Researcher: The target is a transposase family protein from Hyphomicrobiales, possibly a single domain of it: MVLVARPKSAVSLCPCCGCQTSRLHSHYLRRLADLPWQGRVVEIRLRARRFRCANPQCSRRIFTERLPATVRPKSRRTTRLGESQLAIGFAVGGEPGSRLSRKLAMPVSGDTLLRMIQPAPLPAFVAPAVVGIDDWAWRRGELWLILGDAA

The starting design is a 69-residue minibinder: SIEDRISELHERIPDSEFQRIVDAYYENEEISDKVRKFALEKYGIELPEDADEDDMIMFIGEYLEYLEQ

Here is the predicted structure of the unmutated complex.
Amino acid sequence: MVLVARPKSAVSLCPCCGCQTSRLHSHYLRRLADLPWQGRVVEIRLRARRFRCANPQCSRRIFTERLPATVRPKSRRTTRLGESQLAIGFAVGGEPGSRLSRKLAMPVSGDTLLRMIQPAPLPAFVAPAVVGIDDWAWRRGELWLILGDAA
Amino acid sequence: SIEDRISELHERIPDSEFQRIVDAYYENEEISDKVRKFALEKYGIELPEDADEDDMIMFIGEYLEYLEQ
């Protein structure tokens, strides 16, 4: 299942200096894996943006927008999907966790699950489920779901 | 400076080339580690673990061009 989305906000904050800007530079498409919808694997095609920093003293003139409630920089998956997959990896292990994740429509390789587990310093993520529930991108998040021109 | 060079490249890069780099990044889960190794070996530049996405995208472009040679 492929969902097309765009950010709700007309503005962004520069990751270098923190100044707000609305000066759009360009668009690009970003692909994110997300939690299943109706038991189906979901890919979000995000119409992401690059902005021009408004601060003339900032060394960063063009930047990719950050969506901290939805996705970490450089991630191929939403934060909520990553948290769910991480919990599976901790509970069951890499290869068994990969098989379970696939059956739950959250496919991930065993090697990726093991890499996600390695930087976890404590069992604190054993209880992150509340954050994942409230991070729905189109209900309370940073994104509009674009389902075409159907009003 | 390297920061200035990266910023100027971001400003001048065509949208289609930027999209190609982004597509390559999201299609290959190992590309970030490979790019860090490439930057160190080829240019002597150590990209930090928390390197900004914008910095990484530019070095990914350099890496992809290197592979095509």

Where do the two meet?

Modeller: The binder's helices 1, 2 and 4 lie against target strands carrying Tyr28, Leu29, Arg30, Arg31, Arg50 and Ile62 through Thr64. Neighbouring target loops add Arg60, Arg61, Arg66, Lys74 and Arg76. Structures and outcomes alike are computed predictions, with no assay behind them.

Researcher: What happens to affinity when Phe18Glu and Asp55Gln are introduced into the binder?

Modeller: Predicted affinity falls. Phe18, in helix 2, rests against the target's Tyr28 and Arg50. Glutamate forms a salt bridge to that arginine and a hydrogen bond to target Ser26, but gives up Tyr28, and binder His10 and Asp15 lose their bonds to Arg50. In helix 4, Gln55 forfeits the aspartate's salt bridge to target Arg60. This step cannot apportion the loss between the swaps.

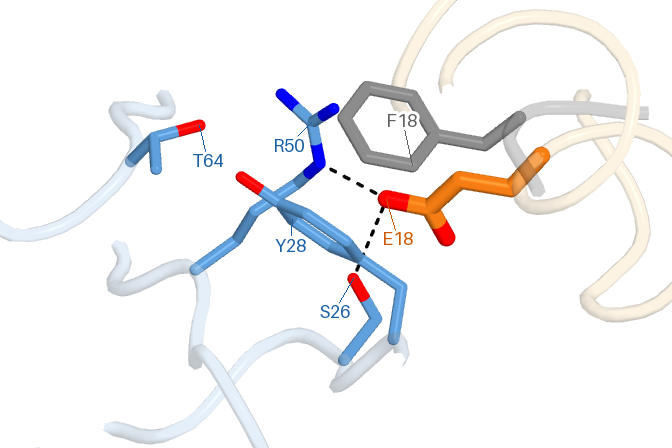
Phe18Glu, with the old side chain gray, the new one orange, and target Ser26, Tyr28, Arg50 and Thr64 blue. These views use one predicted model apiece and draw its polar contacts as dashes; the text follows the consensus of the predictions, so the two can differ.

Researcher: How does binding shift, if at all, with Phe18Asp alone?

Modeller: It shifts sharply downward in the prediction. The binder has no reliable placement, so there are no new contacts to read. A short, charged side chain probably cannot replace the ring's broad contact with target Tyr28 and Arg50.

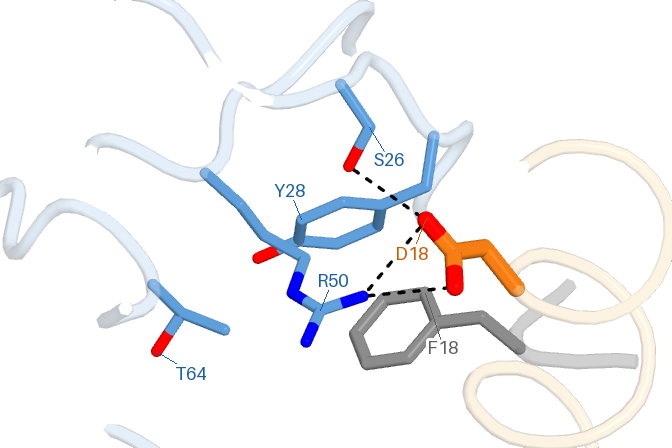
Phe18Asp beside target Ser26, Tyr28, Arg50 and Thr64.

Researcher: Is Arg36Gln expected to enhance or reduce affinity?

Modeller: It is expected to do neither. Arg36, in helix 3, sits near the target's Lys74, another positive charge, whereas glutamine makes no lasting target contact. Any repulsion it relieves seems minor. The starting design remains the current lead, against which each step is compared.

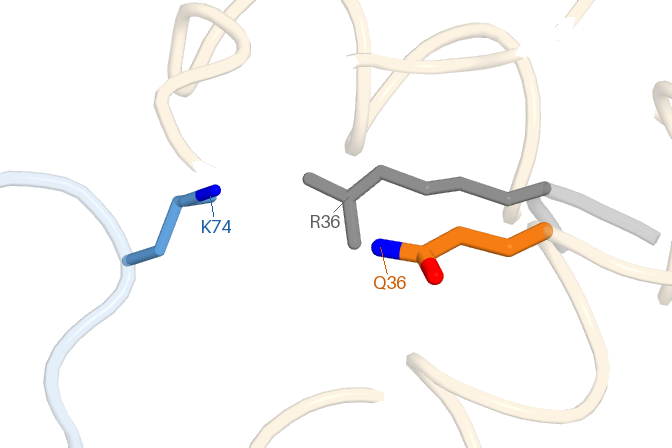
Arg36Gln near target Lys74.

Researcher: Should I prioritize Ile57Phe when choosing which binders to make?

Modeller: Yes, predicted binding rises. Ile57, in helix 4, only grazes target Thr64, while phenylalanine packs against it, and binder Glu53 gains a hydrogen bond to the same threonine. The larger ring plausibly fills space that isoleucine leaves open. This variant becomes the current lead.

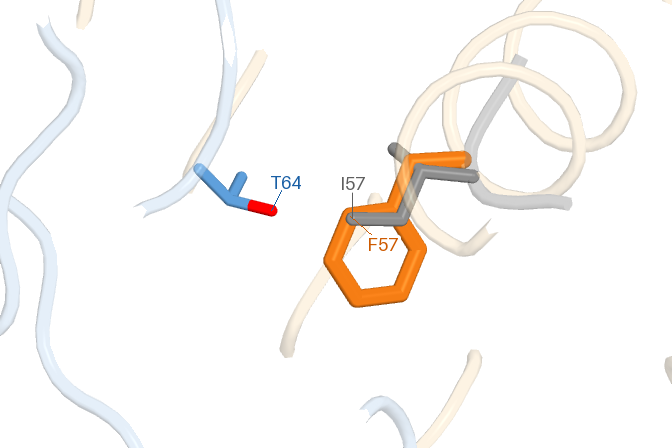
Ile57Phe beside target Thr64.

Researcher: If we make Glu29Lys, do we lose affinity?

Modeller: Yes, predicted affinity falls steeply. Glu29, in the loop after helix 2, pairs with target Arg115, and with lysine there the binder finds no dependable docking position. The likely cause is that an attraction becomes a repulsion in an arginine-rich area.

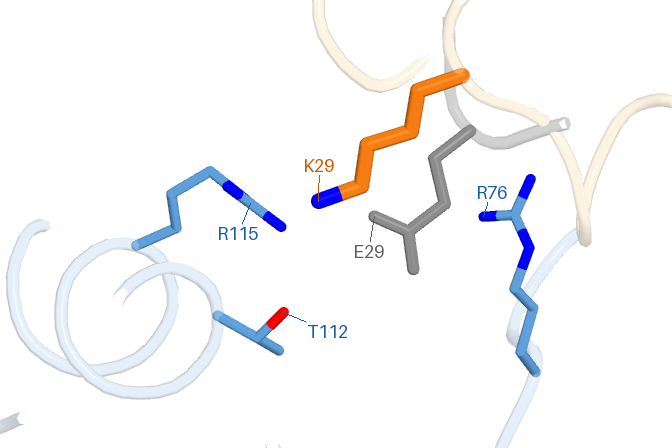
Glu29Lys laid onto the earlier design's pose, with target Arg76, Thr112 and Arg115.

Researcher: Consider Ser7Asn. Does it raise, lower or preserve binding?

Modeller: It raises predicted binding. Ser7, in helix 1, hydrogen-bonds to the backbone of target Ser59. Asparagine keeps that bond, adds one to the backbone of target Arg61 and lies against that residue, while binder Ile6 settles onto target Arg60. The longer amide appears to reach more of this loop than a hydroxyl can. Asn7 joins Phe57 in the current lead.

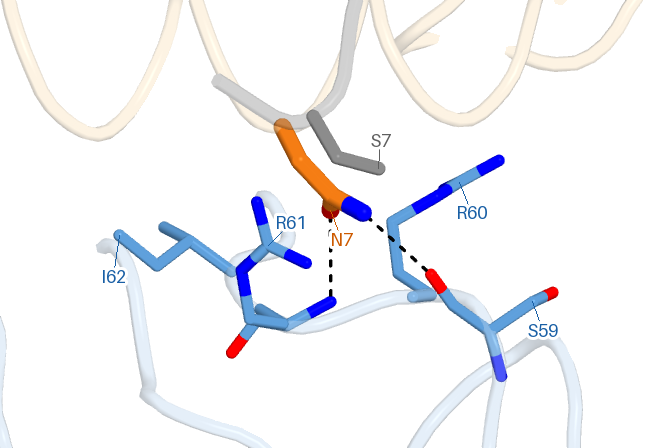
Ser7Asn with target Ser59, Arg60, Arg61 and Ile62.

Researcher: What happens to affinity with Phe18Tyr?

Modeller: Modelled affinity falls. Tyrosine still meets target Tyr28 and Arg50, but lacks the contact with target Thr64 that Phe18 makes in the current lead. Binder Phe57 also loses Thr64, and Asp52 loses its salt bridge to target Arg60. Taken with the acidic swaps, this suggests a snug spot that accommodates polar groups poorly, even a single hydroxyl.

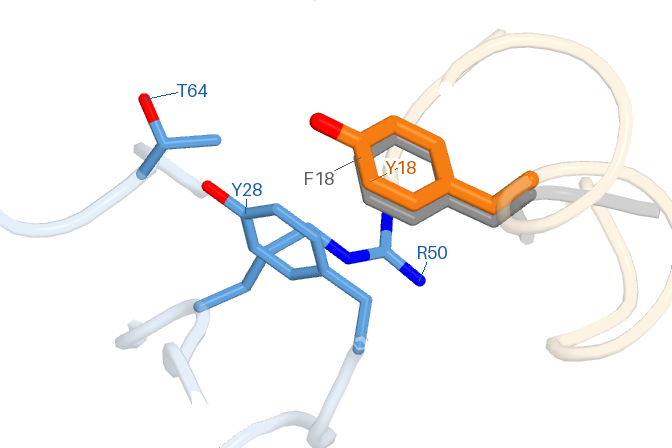
Phe18Tyr among target Tyr28, Arg50 and Thr64.

Researcher: Can you tell me how binding shifts with Gln19Ala?

Modeller: It is predicted to shift downward. Gln19, in helix 2, lies against target Leu29 and hydrogen-bonds to its backbone. Alanine's methyl group does neither. A new salt bridge from binder Asp23 to target Arg31 apparently fails to make up for that hold on the strand.

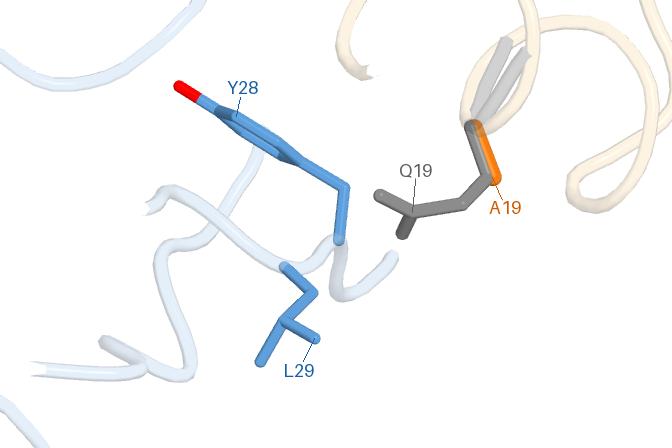
Gln19Ala beside target Tyr28 and Leu29.

Researcher: Would you expect Asp52Tyr to be enhancing or reducing?

Modeller: It is expected to be reducing. Asp52, in the loop before helix 4, forms salt bridges with target Arg60 and Arg66. Tyrosine trades both for packing against target Pro15 and a hydrogen bond to its backbone. Matching the two positive charges seems to be worth more than those new contacts.

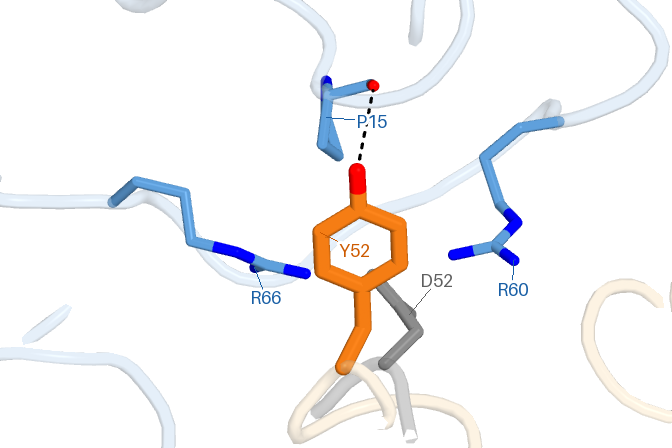
Asp52Tyr with target Pro15, Arg60 and Arg66.

Researcher: Does Ile13Tyr deserve priority?

Modeller: No, deprioritize it, as predicted binding falls. Ile13, in the loop after helix 1, just brushes target Arg50. With tyrosine, this position gains a backbone hydrogen bond to that arginine, while binder His10 loses one to target His25. That exchange does not clearly explain the decline.

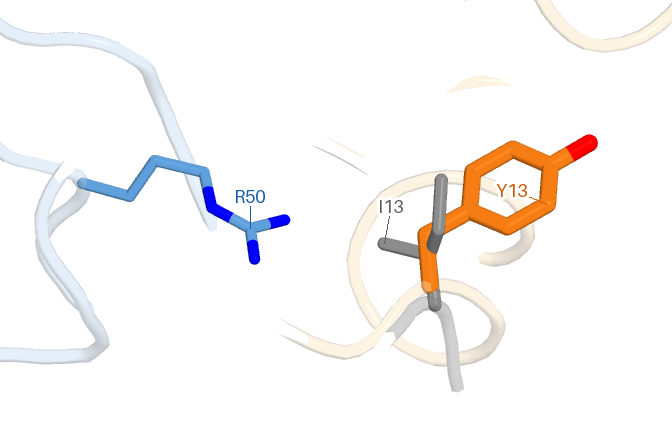
Ile13Tyr near target Arg50.

Researcher: Do we lose affinity with Asp54Glu?

Modeller: No, computed affinity is kept. At this helix 4 position, either acid pairs with target Arg60 and Arg66, touches Phe63 and hydrogen-bonds to Thr64. Some contacts elsewhere rearrange, but keeping the charge and its partners probably makes the extra length tolerable. The current lead retains Asp54.

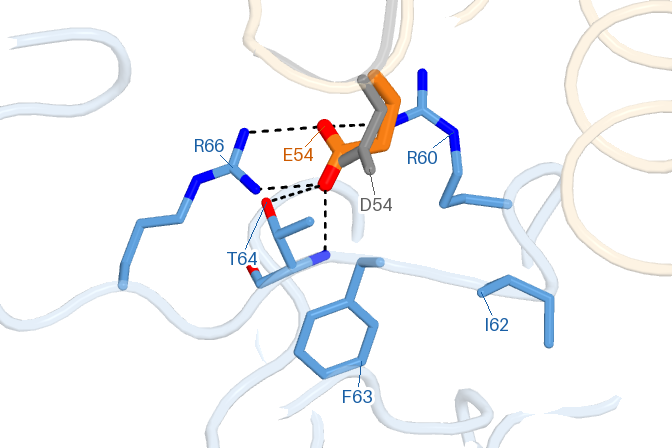
Asp54Glu with target Arg60, Ile62, Phe63, Thr64 and Arg66.

Researcher: Take Ile31Leu. Does it raise, lower or preserve binding?

Modeller: It lowers predicted binding. Ile31, in helix 3, makes only glancing contact with target Arg76, and leucine has no consistent contact at all. So small a difference leaves the result unexplained, although altered branching could affect the binder's own packing.

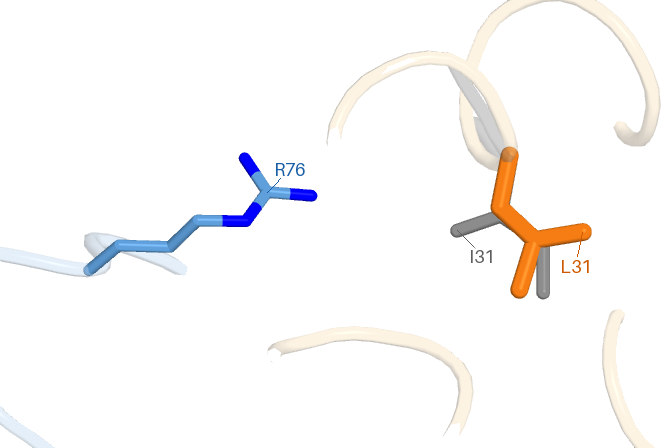
Ile31Leu near target Arg76.

Researcher: What happens to affinity when Tyr25Glu goes in?

Modeller: Predicted affinity holds steady. Tyr25, in helix 2, lies against target Lys74 and Arg76, with backbone-mediated hydrogen bonds to both. Glutamate keeps only the Lys74 packing. Elsewhere, binder Asp23 gains a salt bridge to target Arg31, and Glu29 a hydrogen bond to target Thr112, which may compensate. The swap is not carried forward.

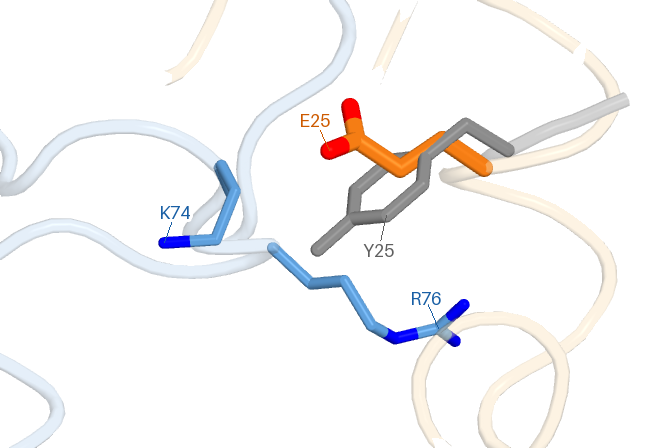
Tyr25Glu beside target Lys74 and Arg76.

Researcher: How does binding shift with Ala24Leu and Asp55Val together?

Modeller: It shifts upward in the prediction. Position 24, in helix 2, has no stable target contact before or after, and Val55 gives up a salt bridge, scarcely reaching target Arg60. The gains lie elsewhere: binder Glu3 meets target Ser59, Tyr26 meets target Lys74, and Glu29 pairs with target Arg76, though binder Tyr25 loses much of its hold. The binder may seat itself a little differently, but neither swap can be credited alone. Both enter the current lead.

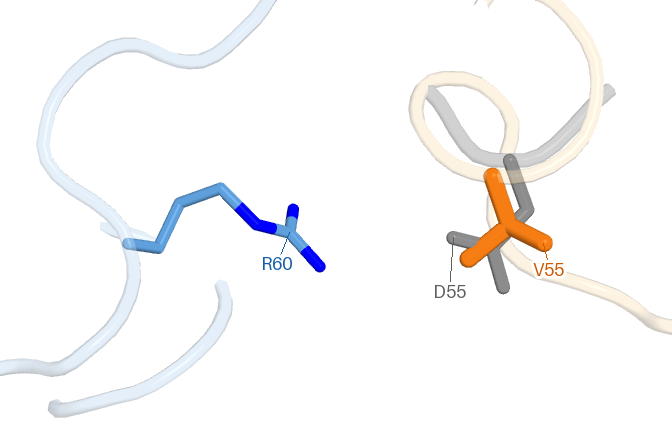
Asp55Val near target Arg60.

Researcher: Is the pair His10Gly and Tyr26Glu expected to enhance or reduce affinity?

Modeller: It is expected to reduce it. His10, in helix 1, hydrogen-bonds to target Arg50 and rests on Ile62, and glycine retains only its backbone bond to target His25. Tyr26, in helix 2, spreads across target Arg30, Lys74, Ser75 and Arg76. Glutamate makes a salt bridge to Arg30 and engages target Arg31, but abandons the packing along that loop. Both swaps shed contact surface, and glycine can loosen a helix, so either or both could be responsible.

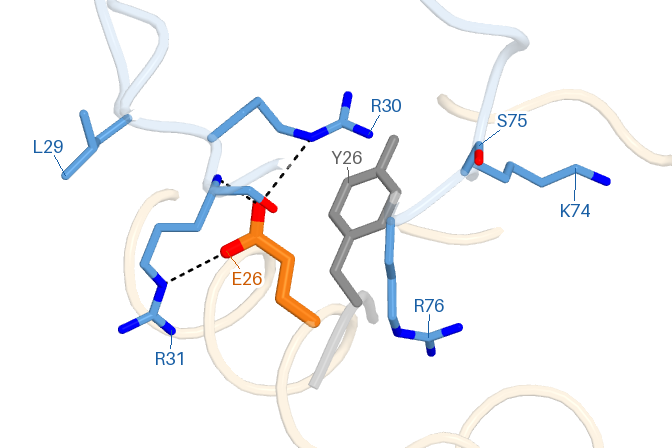
Tyr26Glu with target Arg30, Arg31, Lys74, Ser75 and Arg76.

Researcher: Should I put His10Gln high on the list to make?

Modeller: There is no particular reason to, since predicted binding is unchanged. Glutamine reproduces histidine's hydrogen bonds to target His25 and Arg50 and its contact with Ile62. A polar side chain of similar reach seems sufficient, with or without a ring. The current lead keeps His10.

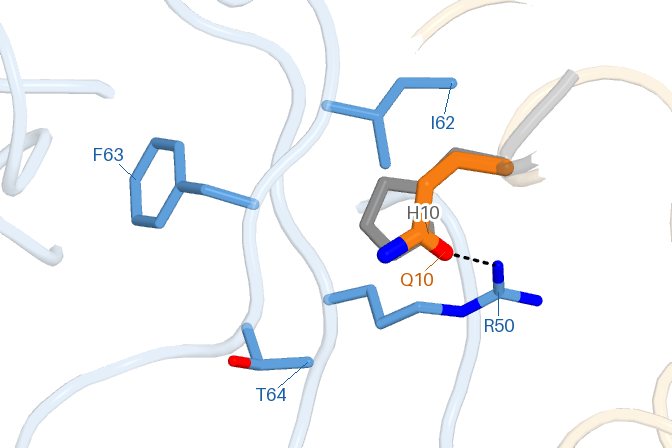
His10Gln with target Arg50, Ile62, Phe63 and Thr64.

Researcher: If we make Glu27Asp and Glu29Asp, is affinity lost?

Modeller: No, modelled affinity is kept. Position 27, at the end of helix 2, still pairs with target Arg31, and position 29 with target Arg76. Set beside Glu29Lys, this suggests that the sign of the charge matters more than length. Both glutamates stay in the current lead.

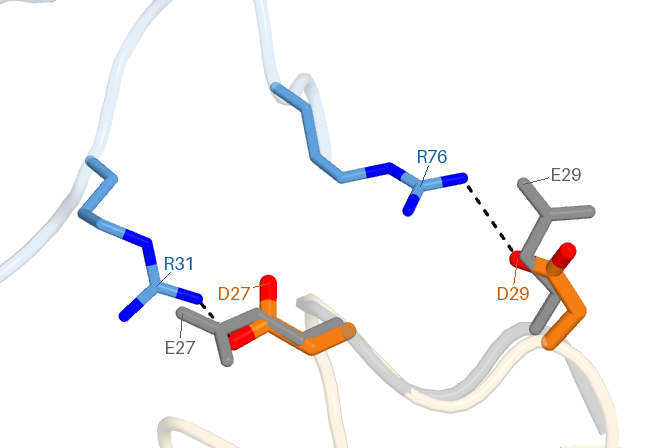
Glu27Asp and Glu29Asp with target Arg31 and Arg76.

Researcher: Consider Glu11Lys. Is binding raised, lowered or preserved?

Modeller: It is predicted to be preserved. Glu11, in helix 1, has a salt bridge to target Arg61, which lysine loses, merely skimming target Ile62. Binder His10 gains packing against target Arg50. That may offset the loss, or the bridge may contribute little, as is common for charge pairs exposed to water. The current lead is unchanged.

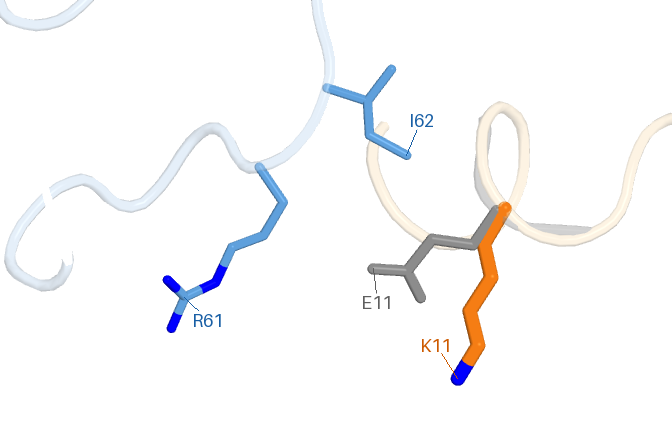
Glu11Lys beside target Arg61 and Ile62.

Researcher: What does Val22Glu do to affinity?

Modeller: Predicted affinity falls a long way. Val22 sits against target Tyr28, one turn along helix 2 from Phe18, and the glutamate variant yields no trustworthy bound arrangement. Burying a carboxylate against that ring is probably costly, however positive the surrounding surface.

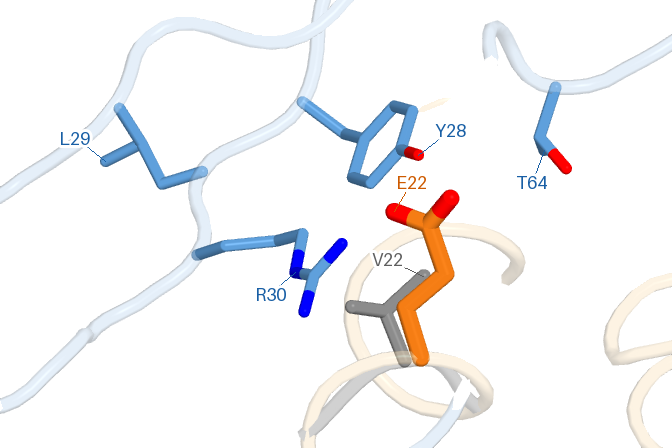
Val22Glu laid onto the earlier design's pose, with target Tyr28, Leu29, Arg30 and Thr64.

Researcher: Which design comes out best overall?

Modeller: The one carrying Ser7Asn, Ala24Leu, Asp55Val and Ile57Phe. Its interface is confidently modelled, and it is predicted to bind far better than the start: SIEDRINELHERIPDSEFQRIVDLYYENEEISDKVRKFALEKYGIELPEDADEDVMFMFIGEYLEYLEQ

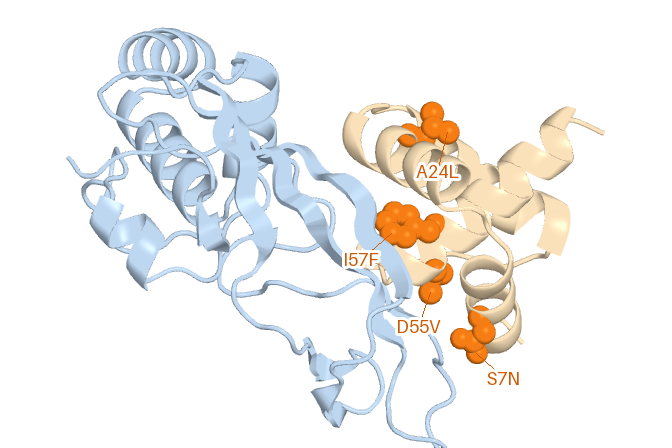
The final complex, with the target pale blue, the binder pale orange and the side chains that differ from the start as orange spheres.

Researcher: So what does this target want from a binder?

Modeller: The predictions favor a nonpolar centre, with binder Phe18 and Val22 against target Tyr28 and Phe57 against target Thr64. Around it they favor polar side chains long enough to hydrogen-bond: Asn7 and Gln19 to the target's backbone, and histidine or glutamine at position 10 to target Arg50. They also favor acids facing the target's arginines, with Asp52 and either acid at 54 for Arg60 and Arg66, and either acid at 27 and 29 for Arg31 and Arg76. Binder Tyr26 looks worth keeping, as do Leu24 and Val55, though the evidence for each comes from paired swaps.

In the binder, the predictions weigh most heavily against aspartate at 18, glutamate at 22 and lysine at 29. They also disfavor trimming Gln19 to alanine, placing tyrosine at 13 or 52, and even the conservative Phe18Tyr and Ile31Leu. Positions 11, 25 and 36 each tolerate a change of charge, so acids appear to help at particular places on this basic surface, while the centre is best kept nonpolar.